The target is a DUF4406 domain-containing protein from Enterocloster clostridioformis.

Target sequence: MCGIPMVATETEAEAQVTQEARPPGNRSEESTSTGTAKKIFVCSPYRPMSETEESRKTELEANLHRARTACRILSTLGFMPLAPHLYFTTFLNDGDKKERADGIRFGMRWLEEADEVWVFGGTISEGMAAEIAKAKELGKTVRSL

Starting binder sequence: MSYSQIEVEVLVQILKILMEKMGLDEENFDKMSEEKKRQYRTFSAFIRIIKKNGGDLDDPKYQKMFAYVRKKVQ

A model of the two together, with the target as the first chain:
């Protein structure tokens, strides 16, 4: 029993997008003949900056939702999203100095593997700025708006 | 299905990035490769979803491209 279905719904526009990303069973043989998907590093906010505990919690939820949404859409489009702040924070405590440093170090390793970096969100945090700077040092394309 | 404002914002950002990568194409739609046709259909679907959910497609930098995509995929 799944509480929240996939977003593939019956709307006309969503049907068109779903048709482009057909379920594997319907197009598996044709879609598996190509090379590896482009790896896109998802650069977006994680750590909340709000002043109160309640607003920090809301901000964190929004930041996570933004990153998950980006990853989901990229996956549907055939990209492989790399989002360290969605993965390492599930078992590393971002509030612990050592564990945060480890998560950042591991995330930079994933950045090295990415083909491109795409920046989401309106504000560039210190962590995002470091990722963007590293990407430029590595000669990676950085796309932002 | 409805989209949250965060989801709509992400859709707009991804659409803009993809459109910049592709650029405007004067080639007739019928003569495009299947991959390029698929990209235009995807852009059209994004535009429809964004508009249905009150998203902002008014950025003048992209207006010409949005109109072009809608015309190409009719």
């Amino acid at each position: 029993m799944c509480g929240i279905p996939m977003v593939a719904t019956e709307t006309e526009a969503e049907a068109q997008v779903t048709q482009e990303a057909r379920p594997p069973g319907n197009r598996s043989e044709e879609s598996t003949s190509t090379g590896t998907a482009k790896k896109i590093f998802v650069c977006s906010p994680y750590r909340p900056m709000s002043e109160t505990e309640e607003s920090r919690k809301t901000e964190l939820e929004a930041n996570l939702h933004r990153a998950r949404t980006a990853c989901r859409i990229l996956s549907t489009l055939g990209f492989m999203p790399l989002a360290p702040h969605l993965y390492f924070t599930t078992f590393l405590n971002d509030g612990d100095k050592k564990e945060r440093a480890d998560g950042i170090r591991f995330g930079m390793r994933w950045l090295e593997e990415a083909d491109e970096v795409w920046v989401f969100g309106g504000t560039i945090s210190e962590g995002m700025a470091a990722e963007i700077a590293k990407a430029k040092e590595l000669g990676k394309t950085v796309r932002s708006l | 299905m409805s989209y949250s404002q965060i989801e709509v914002e992400v859709l707009v950002q991804i659409l803009k990035i993809l459109m910049e990568k592709m650029g405007l194409d004067e080639e007739n739609f019928d003569k495009m490769s299947e991959e390029k046709k698929r990209q235009y259909r995807t852009f059209s679907a994004f535009i429809r979803i964004i508009k249905k959910n009150g998203g902002d497609l008014d950025d003048p930098k992209y207006q010409k491209m949005f109109a072009y995509v809608r015309k190409k995929v009719q």

All structures and shifts in binding described here are computed predictions, and none has been checked by experiment.

Q: Binder E7, in helix 1, hydrogen-bonds to target H65 and lies against H65 and T69. What does E7T do?

A: The modelled interaction gets stronger, and this mutant becomes the working design. T7 keeps both partners and, as the binder shifts, adds a hydrogen bond to target T11 and contact with A13 and E14. Binder Y3 also reaches target H65. A short, neutral hydroxyl side chain probably fits here better than a long acid.

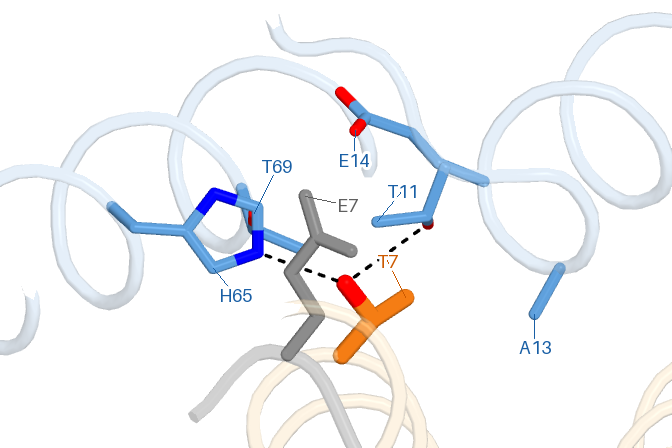
E7T, with the old side chain in gray, the new in orange, and target T11, A13, E14, H65 and T69 in blue. These views use one predicted model apiece and draw its polar contacts as dashes; some don't hold up in repeat predictions, and the text doesn't count them.

Q: Binder E34, in helix 2, has no lasting contact with the target. What follows from E34P?

A: The modelled interaction stays about the same, so the change is left behind. P34 finds no partner either, and a new contact between binder A45 and target E20 brings no evident benefit.

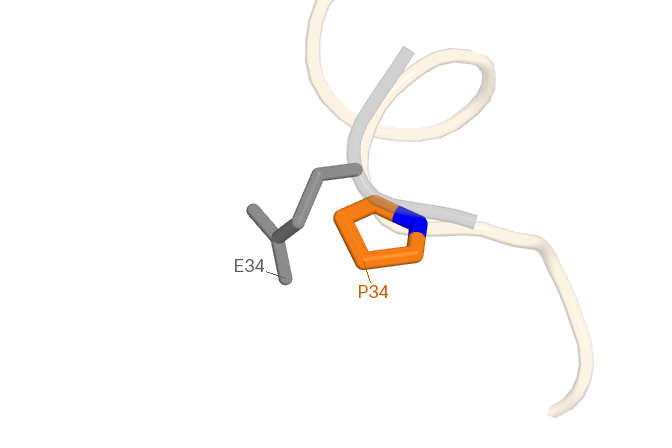
E34P, with no target residue near enough to show.

Q: In helix 1, binder Q13 rests against target F120 and L145. How does Q13E fare?

A: It makes little difference to the modelled interaction, and Q13 stays. The glutamate keeps target F120, loses L145 and hydrogen-bonds to the backbone of G121, perhaps an even trade.

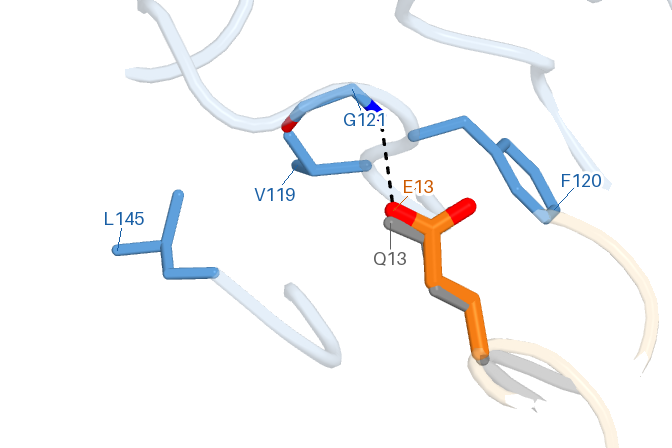
Q13E beside target V119, F120, G121 and L145.

Q: Its neighbour in the binder, V12, has no regular target partner. What about V12I?

A: The modelled interaction is essentially unchanged, and the working design keeps valine. The extra carbon apparently finds nothing on the target to touch.

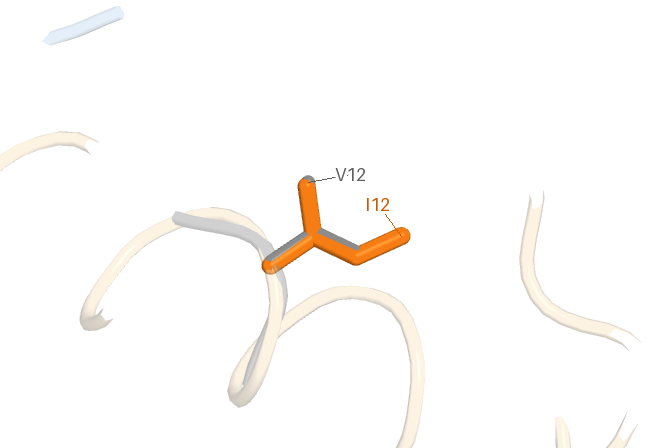
V12I, with no target residue in range.

Q: In helix 1, binder Y3 touches target H65 and makes a backbone hydrogen bond with it, T7 hydrogen-bonds to target T11 and H65, and E9 forms a salt bridge with target R66. What happens with Y3T, T7S and E9D together?

A: The modelled interaction gets far weaker, and the mutant is dropped. It cannot be placed reliably on the target, so its contacts are unknown. Shortening three nearby side chains may loosen this end of the helix, but no single change can be blamed.

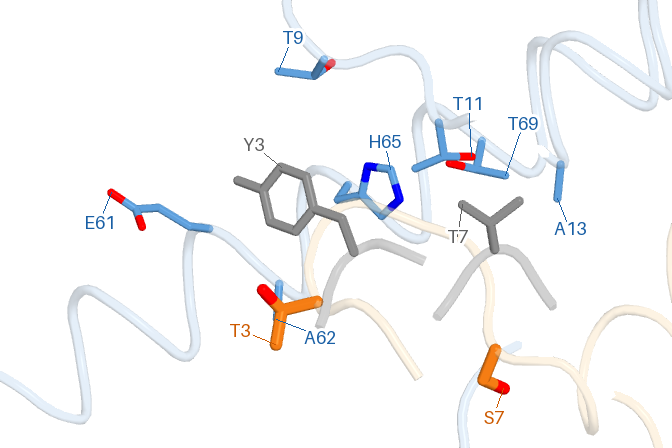
T7S and Y3T laid onto the earlier pose, near target residues including T11, A62, H65 and T69.

Q: Binder V10, in helix 1, sits among target R66, T69, A70 and F120. What does V10Y bring?

A: It brings a far weaker modelled interaction, so valine stays. No dependable bound arrangement emerges. The likely reason is that a space suited to valine cannot hold a large ring with a polar tip.

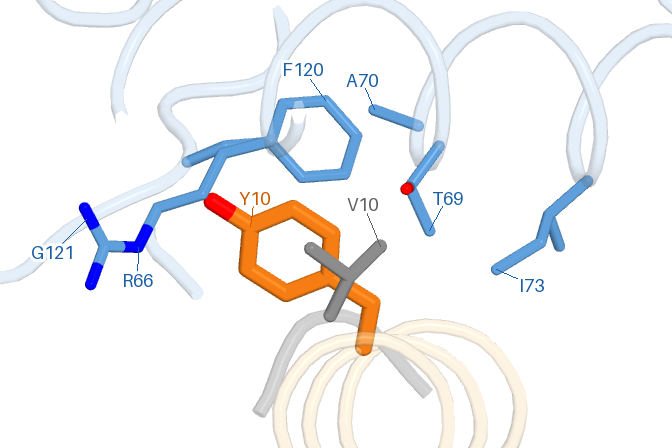
V10Y among target R66, T69, A70, I73, F120 and G121.

Q: Binder E9 pairs with target R66. In helix 2, binder R38 touches target P23 and P24 and pairs with E29, while binder A45 grazes target E20. What comes of E9D, R38E and A45L?

A: The modelled interaction holds about level, and none is kept. D9 and E38 lose their partners, while L45 settles against target E20 and A21. Either those salt bridges contribute little or the leucine makes up for them.

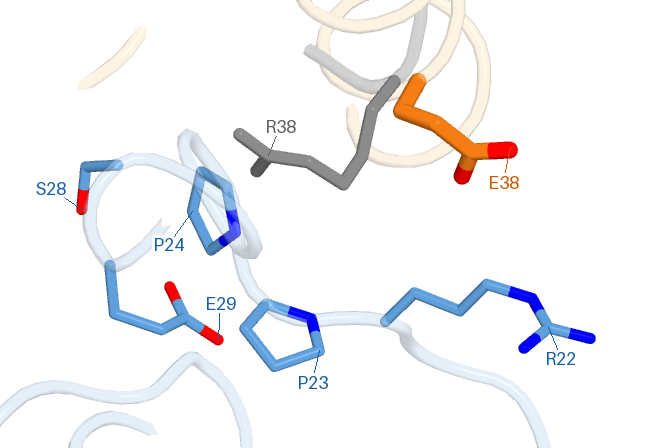
R38E with target R22, P23, P24, S28 and E29.

Q: Binder V10 sits against target R66, T69, A70 and F120, binder I14 against I73, W118 and F120, and binder F46, in helix 2, against V17, A21, I73 and L77. How do V10F, I14M and F46L turn out?

A: The modelled interaction weakens sharply, with no trustworthy placement, and the working design stands. Given V10Y, crowding by a ring at position 10 is a reasonable suspect, though the other changes may contribute.

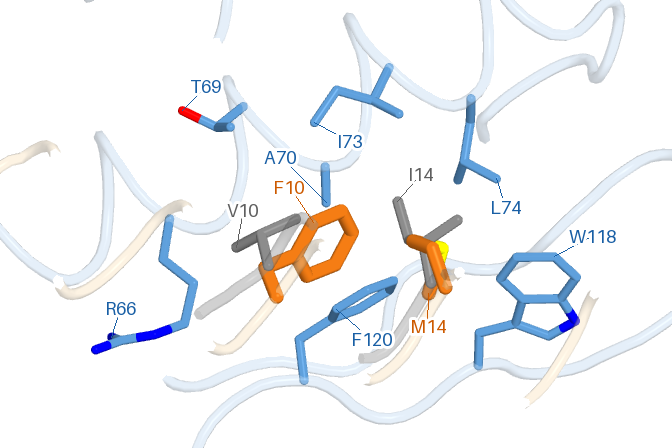
V10F and I14M laid onto the earlier pose, near target residues including A70, I73, W118 and F120.

Q: Binder L18, in helix 1, touches target F79. In helix 2, binder E35 brushes target S28 and E29, and binder K52 brushes Q16. What about L18F, E35H and K52N?

A: This mutant has a weaker modelled interaction and is set aside. F18 reaches target L77, F79 and W118, H35 skims E29, and N52 loses contact. Elsewhere, binder K21 loses its salt bridge to target E116, and binder F46 leaves target I73. The larger ring may gain its contacts at the expense of others, although it is not tested alone.

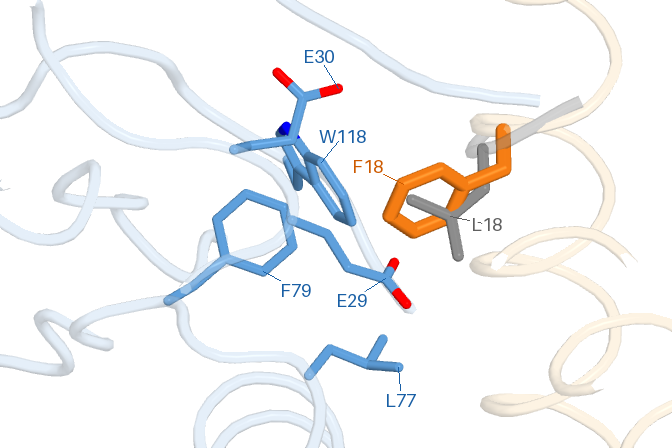
L18F with target E29, E30, L77, F79 and W118.

Q: Binder Y3 holds target H65. In helix 2, binder T42 only grazes target A21 and L77, while binder F46 lies against V17, A21, I73 and L77. What results from Y3P, T42E and F46L?

A: The modelled interaction gets far stronger, and all three join E7T in the working design. P3 keeps the backbone hydrogen bond and contact with target H65. E42 meets target Q16, despite the like charge of E20 nearby, and L46 retains only V17. The binder shifts, bringing its L18 against target W118, its I49 against target E10 and its K52 into a salt bridge with E10, while T7 leaves target T11 and E14. The gain may come from this reseating, but cannot be assigned to one change.

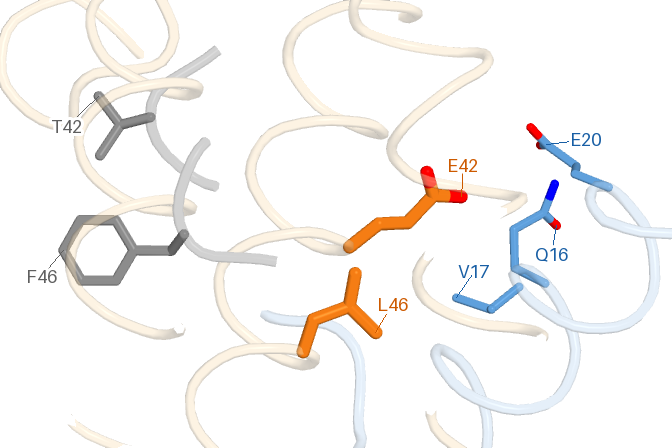
F46L and T42E near target Q16, V17 and E20, with the old binder laid onto the new pose.

Q: Binder D30, in a loop, has no regular partner, L46 touches target V17, and K61, in helix 3, pairs with target E14. What do D30E, L46F and K61R do?

A: They leave the modelled interaction much as it was and are not adopted. None of the new residues holds a target contact, and as the binder shifts, its E42 leaves target Q16 and its I49 leaves target E10. This suggests that neither those contacts nor leucine at 46 is essential to the previous gain.

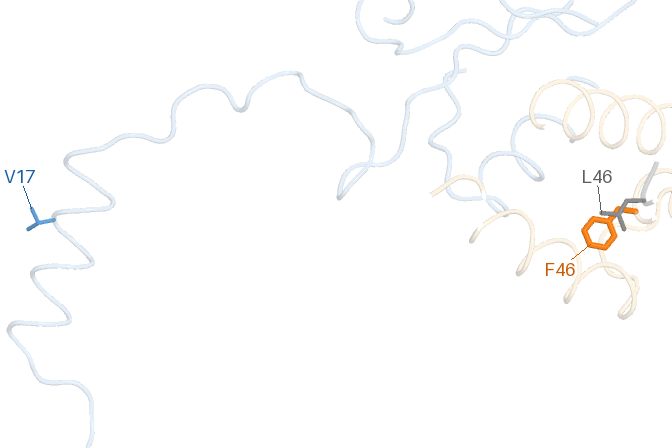
L46F beside target V17.

Q: In helix 1, binder L11 lies against target I73, and binder E20 skims R143 and S144. The binder's terminal Q74 hydrogen-bonds to the backbone of target L77. What happens with L11F, E20Y and Q74L?

A: The modelled interaction becomes far weaker, and the mutant is discarded. The binder sits in a different arrangement, where Y20 hydrogen-bonds to target K38 and E116 and touches F79, W118 and R143. However, F11 has no stable partner and L74 only brushes target T69 and R72. One well-connected residue apparently cannot make up for the altered fit.

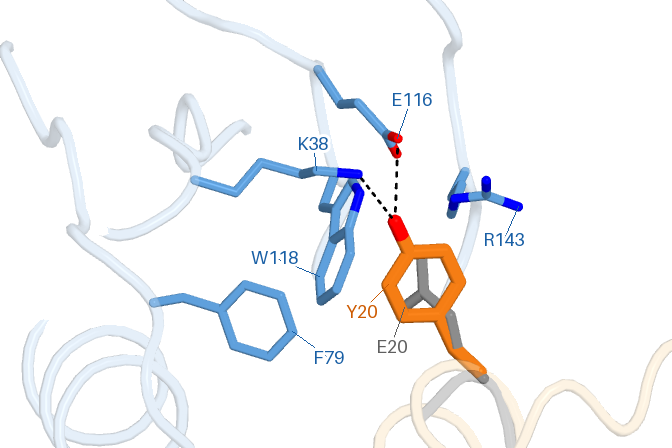
E20Y near target K38, F79, E116, W118 and R143, with the old binder laid onto the new pose.

Q: Binder P3 holds target H65, Q13 touches target F120 and L145 and hydrogen-bonds to the V119 backbone, and A67, in helix 3, grazes target A21. How do P3L, Q13R and A67L fare?

A: A much weaker modelled interaction results, so the working design stays. L3 and R13 keep the old partners, while L67 has none. The binder shifts and its L18 leaves target W118, but the contacts do not readily explain so large a drop.

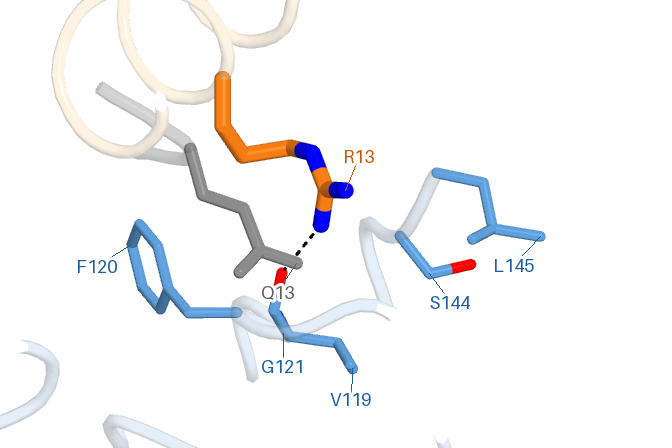
Q13R with target V119, F120, G121, S144 and L145.

Q: Binder E34 still has no lasting target contact. What does E34P do in the present working design?

A: This time the modelled interaction gets far weaker, and E34 remains. P34 has no partner either, but the binder shifts, its E42 leaving target Q16 and its I49 leaving target E10. Those same losses were tolerated in the L46F mutant, so they are not a sufficient explanation. Proline restricts the backbone, which may matter more now that helix 2 sits differently.

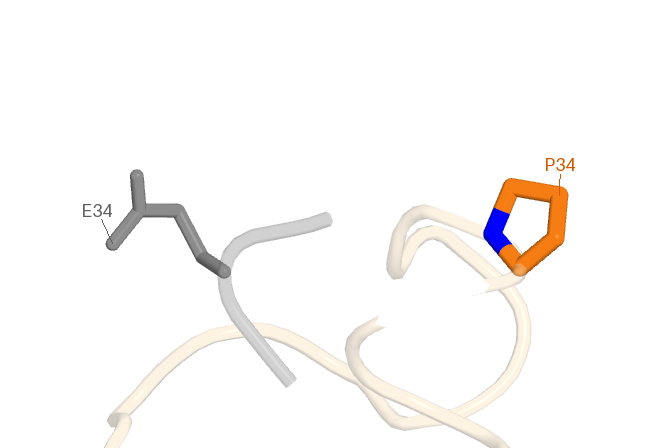
E34P, with the old binder laid onto the new pose and no target residue close enough to draw.

Q: Binder R41, in helix 2, touches target M6. In helix 3, binder M65 brushes target V17, and K72 forms a salt bridge with target E20. What follows from R41K, M65F and K72P?

A: The modelled interaction weakens greatly, and the changes are dropped. All three positions lose their target contacts, and the binder moves. Proline at 72 removes a positive charge and may distort the helix, though this mutant cannot separate the causes.

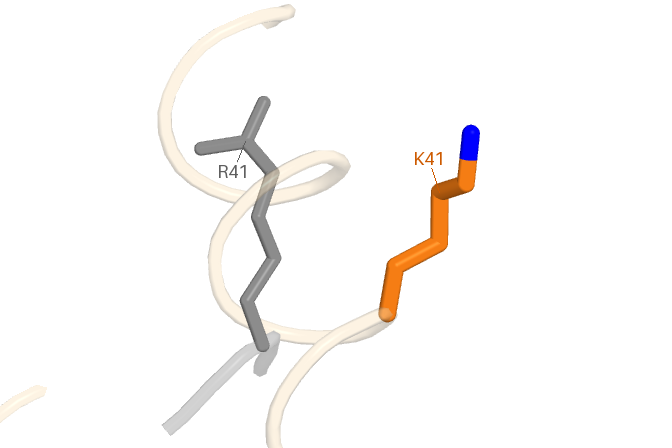
R41K, with the old binder laid onto the new pose and no target residue in range.

Q: Suppose only binder K72, the partner of target E20, is changed. What does K72Y do?

A: It makes the modelled interaction far weaker, so lysine stays. Y72 finds no partner, the binder shifts, and its L18 comes away from target W118. Together with the K72P mutant, this suggests that a positive charge here helps hold helix 3 in place.

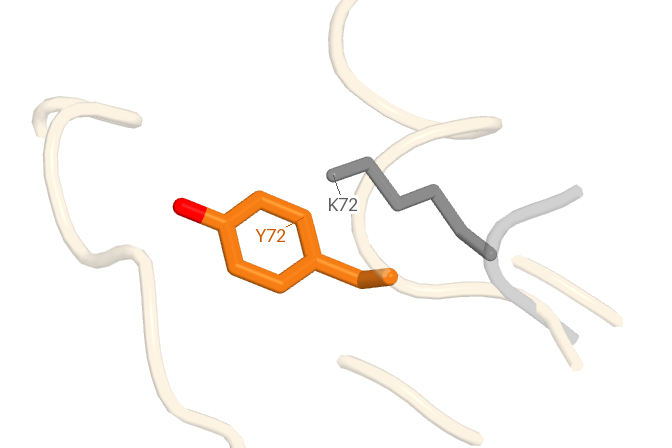
K72Y, with the old binder laid onto the new pose and no target residue near enough to show.

Q: Binder F29, in a loop, touches target P5. In helix 3, binder F66 lies against target I73, T76 and L77, and binder V69 against L77. What about F29W, F66W and V69I?

A: The modelled interaction gets weaker, and the mutant is not kept. W66 and I69 retain the same partners, but W29 loses target P5 and binder Y68 loses target V17. A new salt bridge from binder E20 to target R143 does not rescue it. The added bulk may disturb the fit without reaching any new surface.

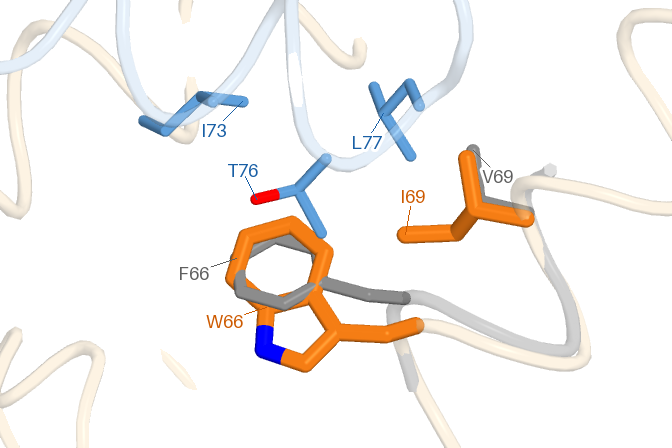
F66W and V69I against target I73, T76 and L77.

The best design overall carries E7T, Y3P, T42E and F46L, and its modelled interaction is far stronger than that of the starting binder.

Final sequence: MSPSQITVEVLVQILKILMEKMGLDEENFDKMSEEKKRQYREFSALIRIIKKNGGDLDDPKYQKMFAYVRKKVQ

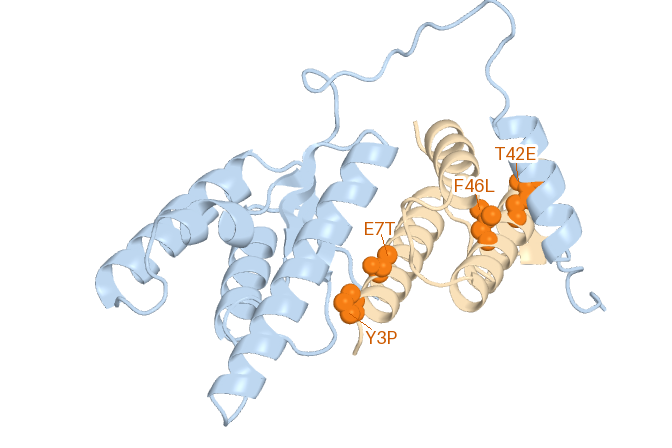
The final complex, with the target in pale blue, the binder in pale orange and the side chains that differ from the start as orange spheres.

The predictions favor a binder whose helix 1 lays a nonpolar face of V10, L11, I14, I17 and L18 across target I73, F79, W118 and F120. Position 10 appears to need a compact side chain, since both mutants with a ring there lose a reliable placement. At position 7, threonine beside target H65 and T69 is preferred to glutamate, the only gain traced to a single change. Binder P3, E42 and L46 are favored as a set, with their separate shares unknown.

In helix 3, the favored design sets nonpolar F66 and V69 against target L77 and keeps a positive K72 opposite target E20. Other salt bridges seem more negotiable, as mutants lacking those of binder E9 or K61 can hold level. The predictions argue against aromatic residues at 10, against giving up the lysine at 72, and against proline at 34 in the final design. More tentatively, because the changes came in groups, they also discourage extra bulk at binder positions 11, 18, 29 and 66.